# Substitutions in a minibinder designed against chorismate mutase

Target, chorismate mutase: MTAVRGIRGATTVEVDDPEGIVDATGEMLSALIEANGIDPEQVAGAWFTTSPDLHSEFPAVAARRLGWVDVPLICGQEMDVPYANTRSIPRCVRVLILVNTERSQREVHHVYLRGARAIKEELERARSGRLPEPATAVHGPRPSEVH

Starting binder: GVKESQEDLEKLYEAILKGGLMSKAEAREFKSRMLAKAFVIKSEEFLNLIKDAAEKVGAAPSPEAAAKALDEFRKKADKLYEEWRKKKR

Computed backbone of the complex, before any changes:
């Protein structure tokens, strides 16, 4: 049964320049293609974001170079959340890809490269059942009972 | 570089379809995977593998010979890709 599944990727760029953004994004997309067997005809769309410190080129250029010429693509800026800066990853390119596939959501493979490997590590900790305290819960009791 | 590999990959893709080696959807996926590998490996050796495969599969005298040529390409391409991956560590 064919369904739409989401595939996520992230990577980092050493410096904000067009070639660096395209190369890093292309590496990330290439790893996603390899891991998932992506046929561009089955891609419904892809959304790219950059952190605010990357703005010299559209990451979607890399997708066009990989033959995604008919795929709807959009680029935007990732949310800048100042109070969360200790969790922020500098010069980060992220992508969400929606594909038509026979695979279940758990069967698709997400890719986190370079400095973005920290995202994968955080997600793995969350799946092990550890829950962070809510960021806005300033008056909750504590702490050793918090999951 | 990458533009030349795109042309050779298109030739290989067409030879695969003409030889009946894969479904059209499988061939598109295959082409996508090889273009992605060419993008990251960026080596003349990999580009020459693609060119050689396009010629051998396209010139194969039988579907069995075409399939064998394609399989040999996959093995060599996988070897180069794995070598590239190890260097990235």
């Amino acid at each position: 049964m064919t369904a739409v599944r989401g595939i996520r990727g992230a990577t980092t760029v050493e410096v904000d320049d067009p070639e660096g953004i395209v190369d890093a994004t292309g590496e990330m997309l290439s790893a996603l293609i390899e891991a998932n067997g992506i046929d561009p005809e089955q891609v419904a769309g892809a959304w790219f974001t950059t952190s605010p410190d990357l703005h010299s080129e559209f990451p979607a250029v890399a997708a066009r170079r990989l033959g995604w010429v008919d795929v709807p693509l959009i680029c935007g800026q990732e949310m800048d959340v100042p109070y969360a800066n200790t969790r922020s990853i500098p010069r980060c390119v992220r992508v969400l890809i929606l594909v038509n596939t026979e695979r279940s959501q758990r069967e698709v493979h997400h890719v986190y490269l370079r400095g973005a490997r920290a995202i994968k590590e955080e997600l793995e900790r969350a799946r092990s059942g550890r829950l962070p305290e809510p960021a806005t819960a300033v008056h909750g009791p504590r702490p050793s009972e918090v999951h | 570089g990458v533009k030349e590999s795109q042309e050779d990959l298109e030739k290989l893709y067409e030879a695969i379809l003409k030889g009946g080696l894969m479904s059209k959807a499988e061939a598109r996926e295959f082409k996508s995977r090889m273009l992605a590998k060419a993008f990251v490996i960026k080596s003349e050796e990999f580009l020459n593998l693609i060119k050689d495969a396009a010629e051998k599969v396209g010139a194969a005298p039988s579907p069995e010979a075409a399939a064998k040529a394609l399989d040999e390409f996959r093995k060599k391409a996988d070897k180069l890709y794995e070598e590239w991956r190890k260097k990235k560590r």

All structures and binding effects described here were predicted by computation, and none was measured.

## Variant 1: Arg33Glu

Arg33Glu was predicted to diminish affinity sharply. In the starting binder, Arg33 of helix 2 lay against target Glu34, forming a salt bridge with its side chain and a hydrogen bond with its backbone. The variant could not be placed reliably on the target, probably because glutamate turned that attraction into repulsion between two acids. The starting binder remained the parent sequence, the best design so far and the basis for the next variant.

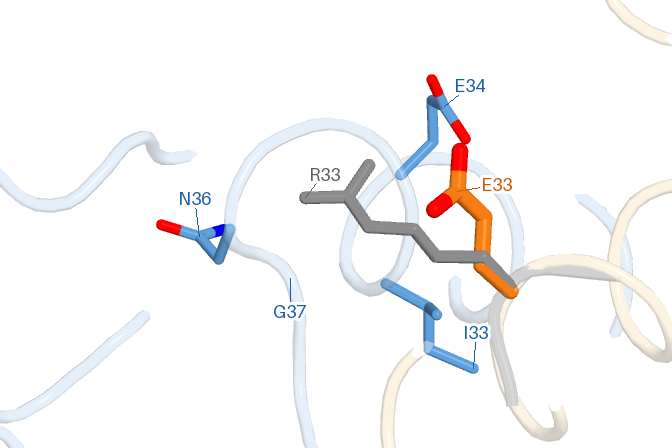
Arg33Glu overlaid on the parent's pose, with the old side chain in gray, the new one in orange, and target Ile33, Glu34, Asn36 and Gly37 in blue. Only one of the repeated predictions is pictured each time, with dashes for its possible hydrogen bonds; a bond that most other predictions lack is treated as absent in the text.

## Variant 2: Arg33His

In the Arg33His variant, modelled binding was weaker than in the parent sequence. No dependable binding geometry emerged. Histidine is shorter than arginine and mostly uncharged at neutral pH, so it was presumably a poor replacement in the salt bridge to target Glu34. Arg33 was retained.

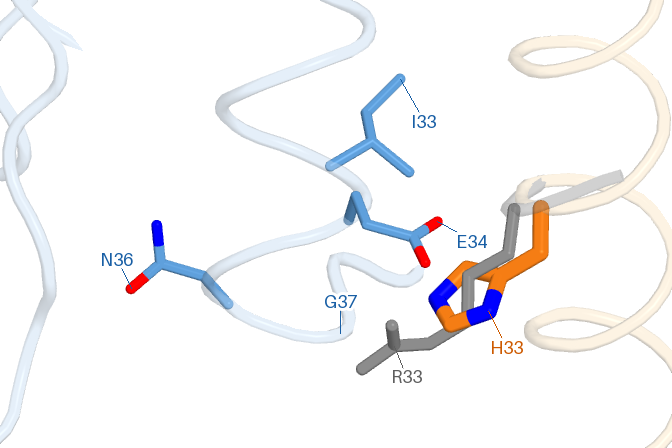
Arg33His beside target Ile33, Glu34, Asn36 and Gly37.

## Variant 3: Lys37Arg

The Lys37Arg mutant was expected to bind the target more avidly than the parent sequence. Binder Lys37, one turn along helix 2 from Arg33, already formed a salt bridge with target Glu34. Arginine preserved the bridge and also rested against that residue, suggesting that its broad guanidinium group offered a closer fit. This variant became the parent sequence.

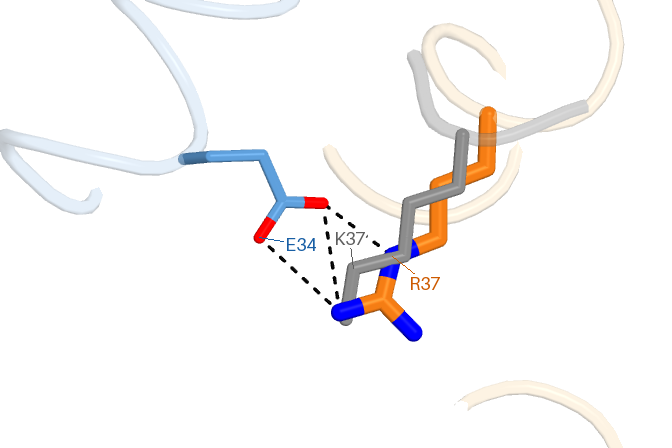
Lys37Arg beside target Glu34.

## Variant 4: Arg33Glu

Arg33Glu, now in the Arg37 background, appeared to diminish computed affinity greatly. The parent's Arg33 engaged both the side chain and backbone of target Glu34, whereas the variant had no well-defined placement. The neighbouring arginine evidently could not compensate for an acid at binder position 33, and the substitution was discarded.

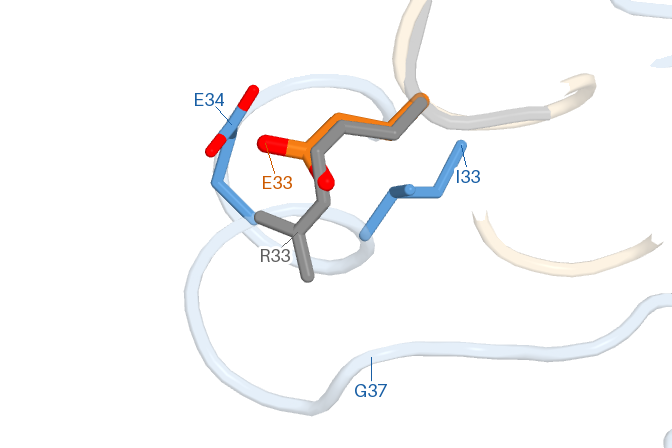
Arg33Glu overlaid on the parent's pose, with target Ile33, Glu34 and Gly37.

## Variant 5: Arg37Asn

In the Arg37Asn variant, predicted binding was far weaker than in the parent sequence. Arginine had supplied a salt bridge and close contact with target Glu34, but asparagine only grazed it. A short, neutral amide probably lacked both the reach and the charge for this site. Arg37 was kept.

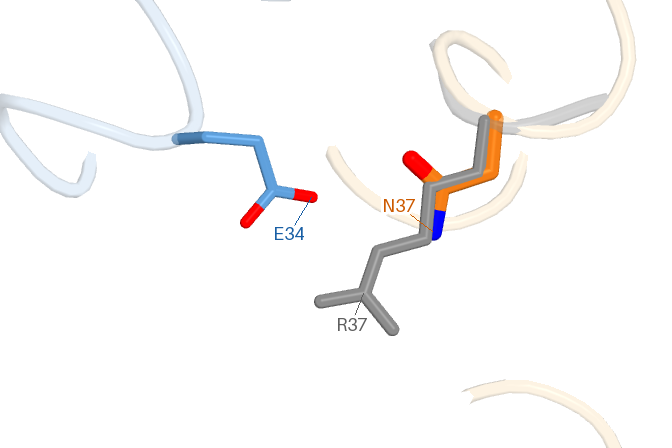
Arg37Asn beside target Glu34.

## Variant 6: Trp84Glu

The Trp84Glu mutant was expected to bind less avidly than the parent sequence. Trp84, in binder helix 4, made only marginal contact with target Glu27, and glutamate made no consistent target contact. So small a loss did not readily explain the result, although added negative charge near Glu27 or poorer packing within the binder may have contributed. The substitution was dropped.

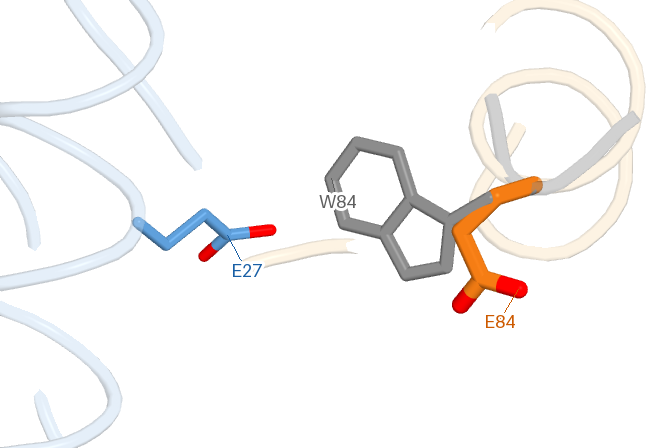
Trp84Glu near target Glu27.

## Variant 7: Arg33Tyr

Arg33Tyr was predicted to diminish affinity severely. The arginine contacts with target Glu34 gave way to an uncertain arrangement of the complex. Tyrosine can form hydrogen bonds but carries no positive charge, and its rigid ring may have been harder to accommodate than the smaller ring of histidine. The parent sequence was unchanged.

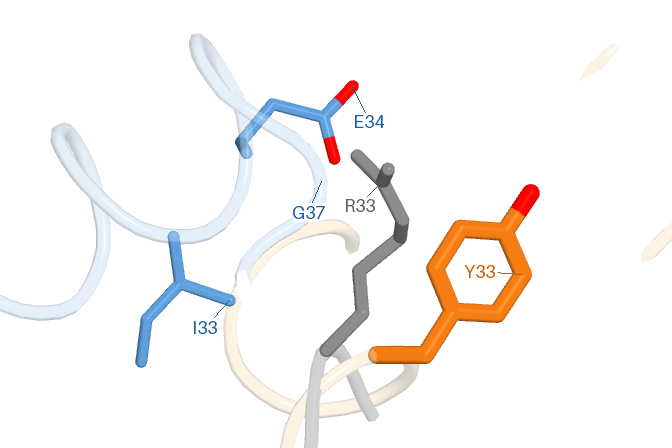
Arg33Tyr beside target Ile33, Glu34 and Gly37.

## Variant 8: Glu29Ile

In the Glu29Ile variant, modelled binding was stronger than in the parent sequence. Glu29 of binder helix 2 had rested on Gly37 in a target loop, and isoleucine extended this contact to target Asp39. The gain plausibly came from laying a branched, nonpolar side chain along the loop while removing a negative charge near an acidic surface. Ile29 was carried forward together with Arg37.

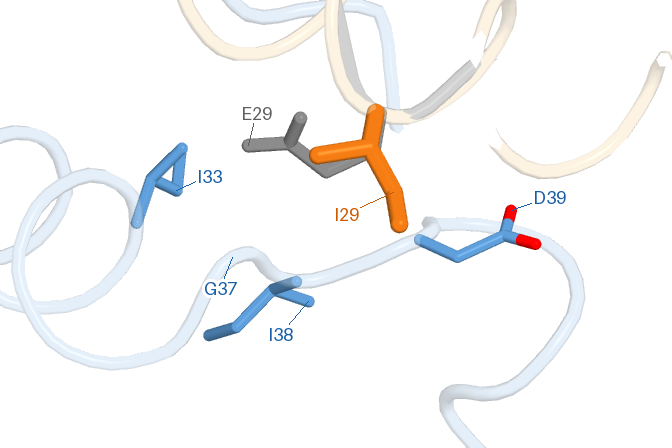
Glu29Ile beside target Ile33, Gly37, Ile38 and Asp39.

## Variant 9: Arg28Tyr

The Arg28Tyr mutant was expected to bind much less avidly than the parent sequence. Arg28 of binder helix 2 lay against target loop residues Asp39 and Glu41 and formed a salt bridge with Asp39. With tyrosine, the binder's position could not be established, suggesting that a neutral aromatic ring suited this acidic patch poorly. Arg28 was retained.

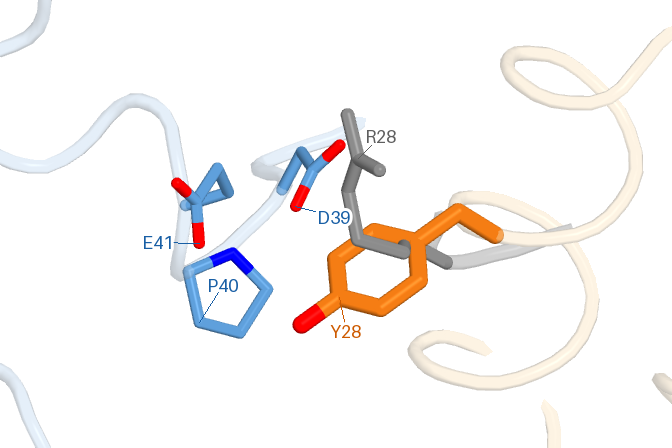
Arg28Tyr beside target Asp39, Pro40 and Glu41.

## Variant 10: Arg28Phe+Ala36Val

Arg28Phe+Ala36Val appeared to diminish computed affinity greatly, and no reliable complex was obtained. Phenylalanine removed the charge that had paired with target Asp39. Binder Ala36, also in helix 2, had fitted against target Ser30 and Ile33, with a hydrogen bond from its backbone to Ser30, and valine may have crowded this close approach. The two effects could not be separated, and neither substitution was kept.

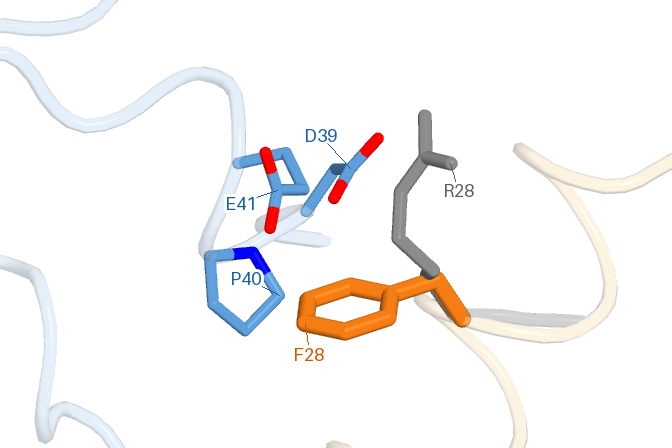
Arg28Phe overlaid on the parent's pose, with target Asp39, Pro40 and Glu41.

## Variant 11: Arg37Lys

In the Arg37Lys variant, predicted binding was about as strong as in the parent sequence. In this background, either side chain simply formed a salt bridge with target Glu34. Elsewhere, binder Gln6 gained a hydrogen bond to the backbone of target Arg65, while binder Val40 and Tyr81 lost contact with target Glu27 and Glu34, respectively. Positive charge thus seemed the main requirement, with arginine's earlier advantage depending on context. The parent sequence kept Arg37.

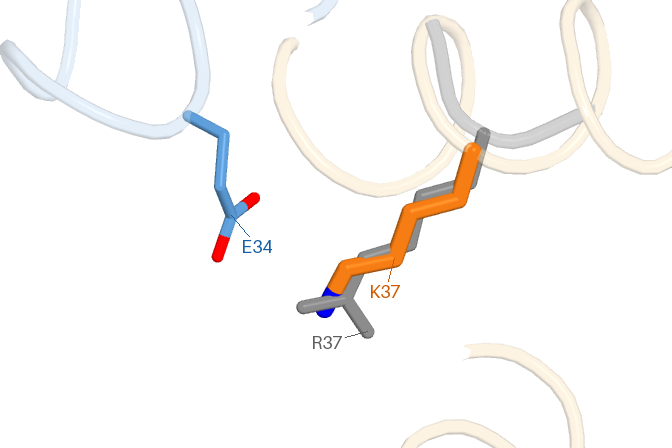
Arg37Lys beside target Glu34.

## Variant 12: Ile29Thr

The Ile29Thr mutant was expected to bind less avidly than the parent sequence. Threonine still touched target Gly37 but no longer reached Asp39. Because threonine is also uncharged and branched, the comparison suggested that isoleucine's larger nonpolar surface mattered beyond the removal of the original acid. Ile29 was retained.

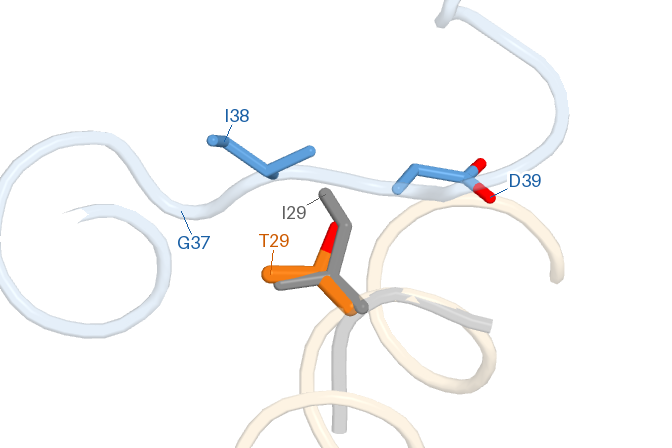
Ile29Thr beside target Gly37, Ile38 and Asp39.

## Variant 13: Arg33His

Arg33His, now alongside Ile29 and Arg37, was predicted to diminish affinity. Histidine lay against target Ile33 and hydrogen-bonded to its backbone, replacing the interactions of arginine with target Glu34. Binder Tyr81 also lost contact with Glu34. The new interactions apparently did not make up for those surrendered, including the salt bridge, and the variant was set aside.

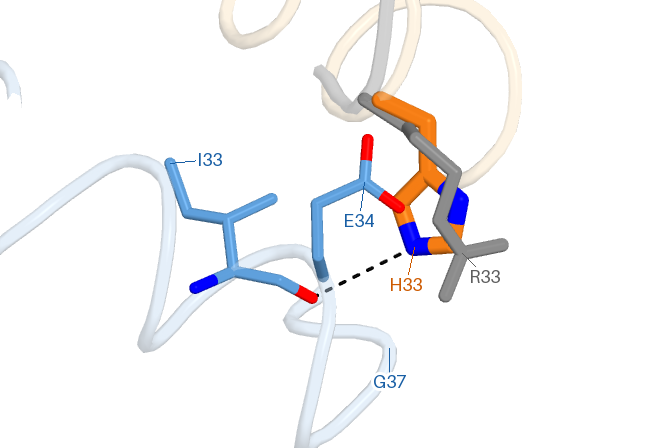
Arg33His beside target Ile33, Glu34 and Gly37.

## Variant 14: Val40Leu

In the Val40Leu variant, modelled binding was weaker than in the parent sequence. Val40 of binder helix 2 sat against target Glu27. Leucine touched both Glu27 and Ser30, but the hydrogen bond between the backbone of binder Ala36 and target Ser30 disappeared. The longer side chain may therefore have gained contact at the expense of a more useful interaction. Val40 was kept.

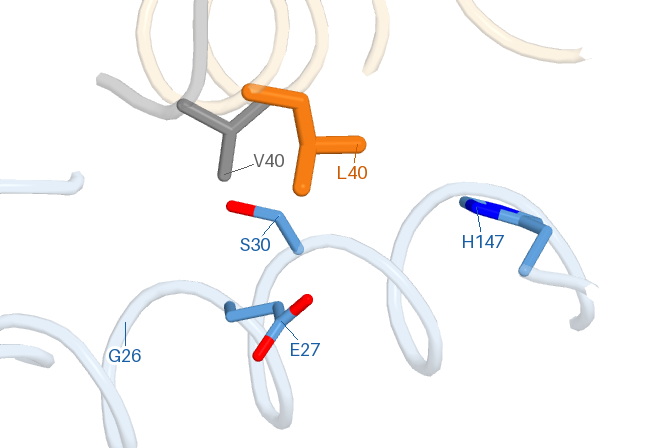
Val40Leu with target Gly26, Glu27, Ser30 and His147.

## Variant 15: Val2Ile+Ile16Met

The Val2Ile+Ile16Met mutant was expected to bind more avidly than the parent sequence. Both substitutions lay in binder helix 1. Position 2 only brushed target Arg65 before and after the change, and position 16 had no persistent target contact in either form. The contacts did not explain the gain, and neither substitution could be credited alone. Both entered the parent sequence.

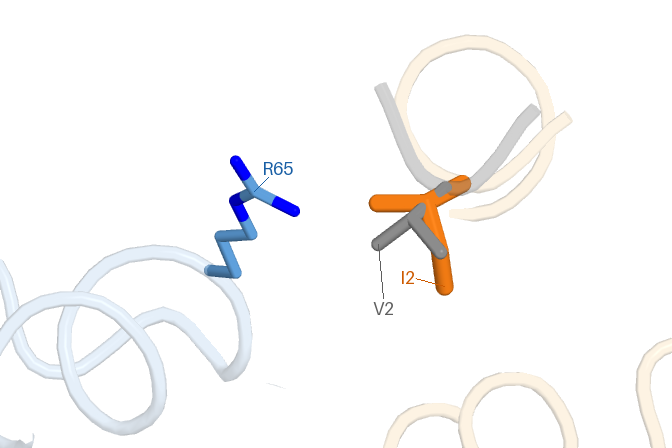
Val2Ile near target Arg65.

## Variant 16: Asp78Leu+Arg85Met

Asp78Leu+Arg85Met appeared to leave computed affinity essentially intact. These charged residues of binder helix 4 had no stable contact with the target, and their nonpolar replacements made none either, consistent with a peripheral role. The pair was not carried forward.

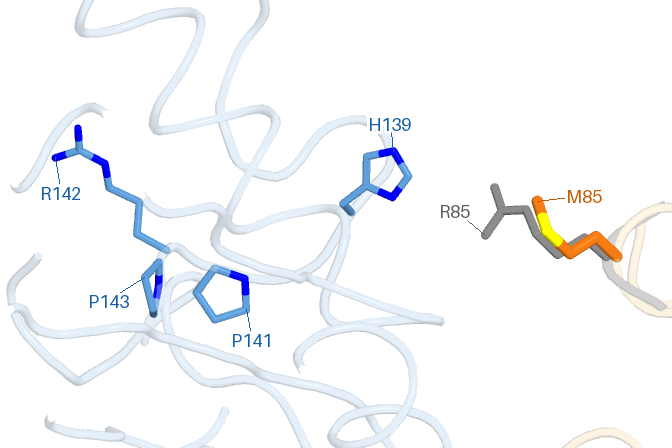
Arg85Met with target His139, Pro141, Arg142 and Pro143.

## Variant 17: Arg28Asn+Phe39Ser

In the Arg28Asn+Phe39Ser variant, predicted binding was weaker than in the parent sequence. Asparagine still touched target Asp39 but lost the salt bridge and the contact with Glu41. Phe39 of binder helix 2 had spanned target Asp23, Gly26, Arg65 and Leu66, whereas serine scarcely reached Leu66. Binder Ile29 and Ser32 also lost contact with target Asp39 and Pro40, respectively, and binder Arg33 lost its salt bridge to target Glu34. The interface seemed to loosen broadly, although the share due to each substitution was unresolved. Neither was kept.

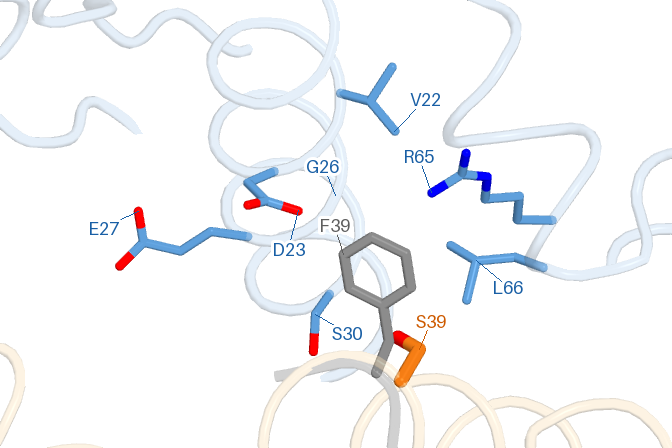
Phe39Ser with target Val22, Asp23, Gly26, Glu27, Ser30, Arg65 and Leu66.

## Val2Ile+Ile16Met+Glu29Ile+Lys37Arg

The best design of the series combined these four substitutions. It had a confidently modelled interface and was predicted to bind far more strongly than the starting binder.

Final sequence: GIKESQEDLEKLYEAMLKGGLMSKAEARIFKSRMLARAFVIKSEEFLNLIKDAAEKVGAAPSPEAAAKALDEFRKKADKLYEEWRKKKR

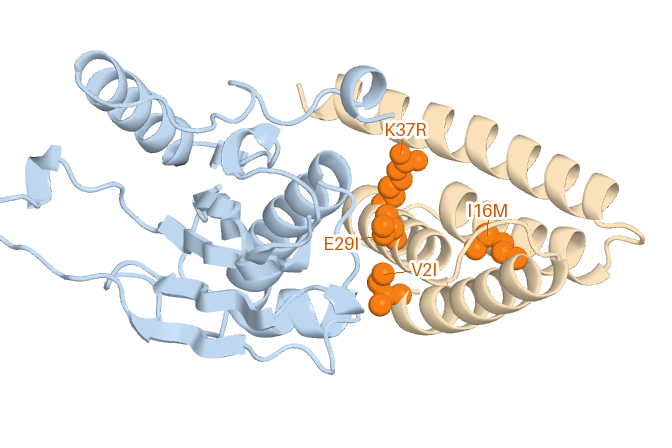
The final complex, with the target in pale blue, the binder in pale orange, and side chains that differed from the start as orange spheres.

## What the predictions favored

The predictions favored a binder whose helix 2 presented long, positively charged side chains to the target's acids. Binder Arg28 paired with target Asp39, while Arg33 and Arg37 converged on target Glu34. Arginine outperformed every alternative tried at positions 28 and 33, and lysine matched it at position 37 once Ile29 was present.

Around these charges, the preferred nonpolar side chains were sized to their sites: binder Ile29 along target Gly37 and Asp39, and the compact Val40 against target Glu27. The models also supported a small residue at binder position 36, beside target Ser30, and a large hydrophobic one at position 39, beside target Leu66, although both were varied only within pairs of substitutions. Binder Gln6, Ser32, Leu35, Tyr81 and Lys42, the last in a salt bridge with target Asp23, completed the interface but were not varied. Ile2 and Met16 were favored together for reasons that remained unclear.

The predictions argued against acids at binder positions 29, 33 and 84, against aromatic or short neutral replacements for the interface arginines, and against added bulk that disturbed the hydrogen bond between binder Ala36 and target Ser30.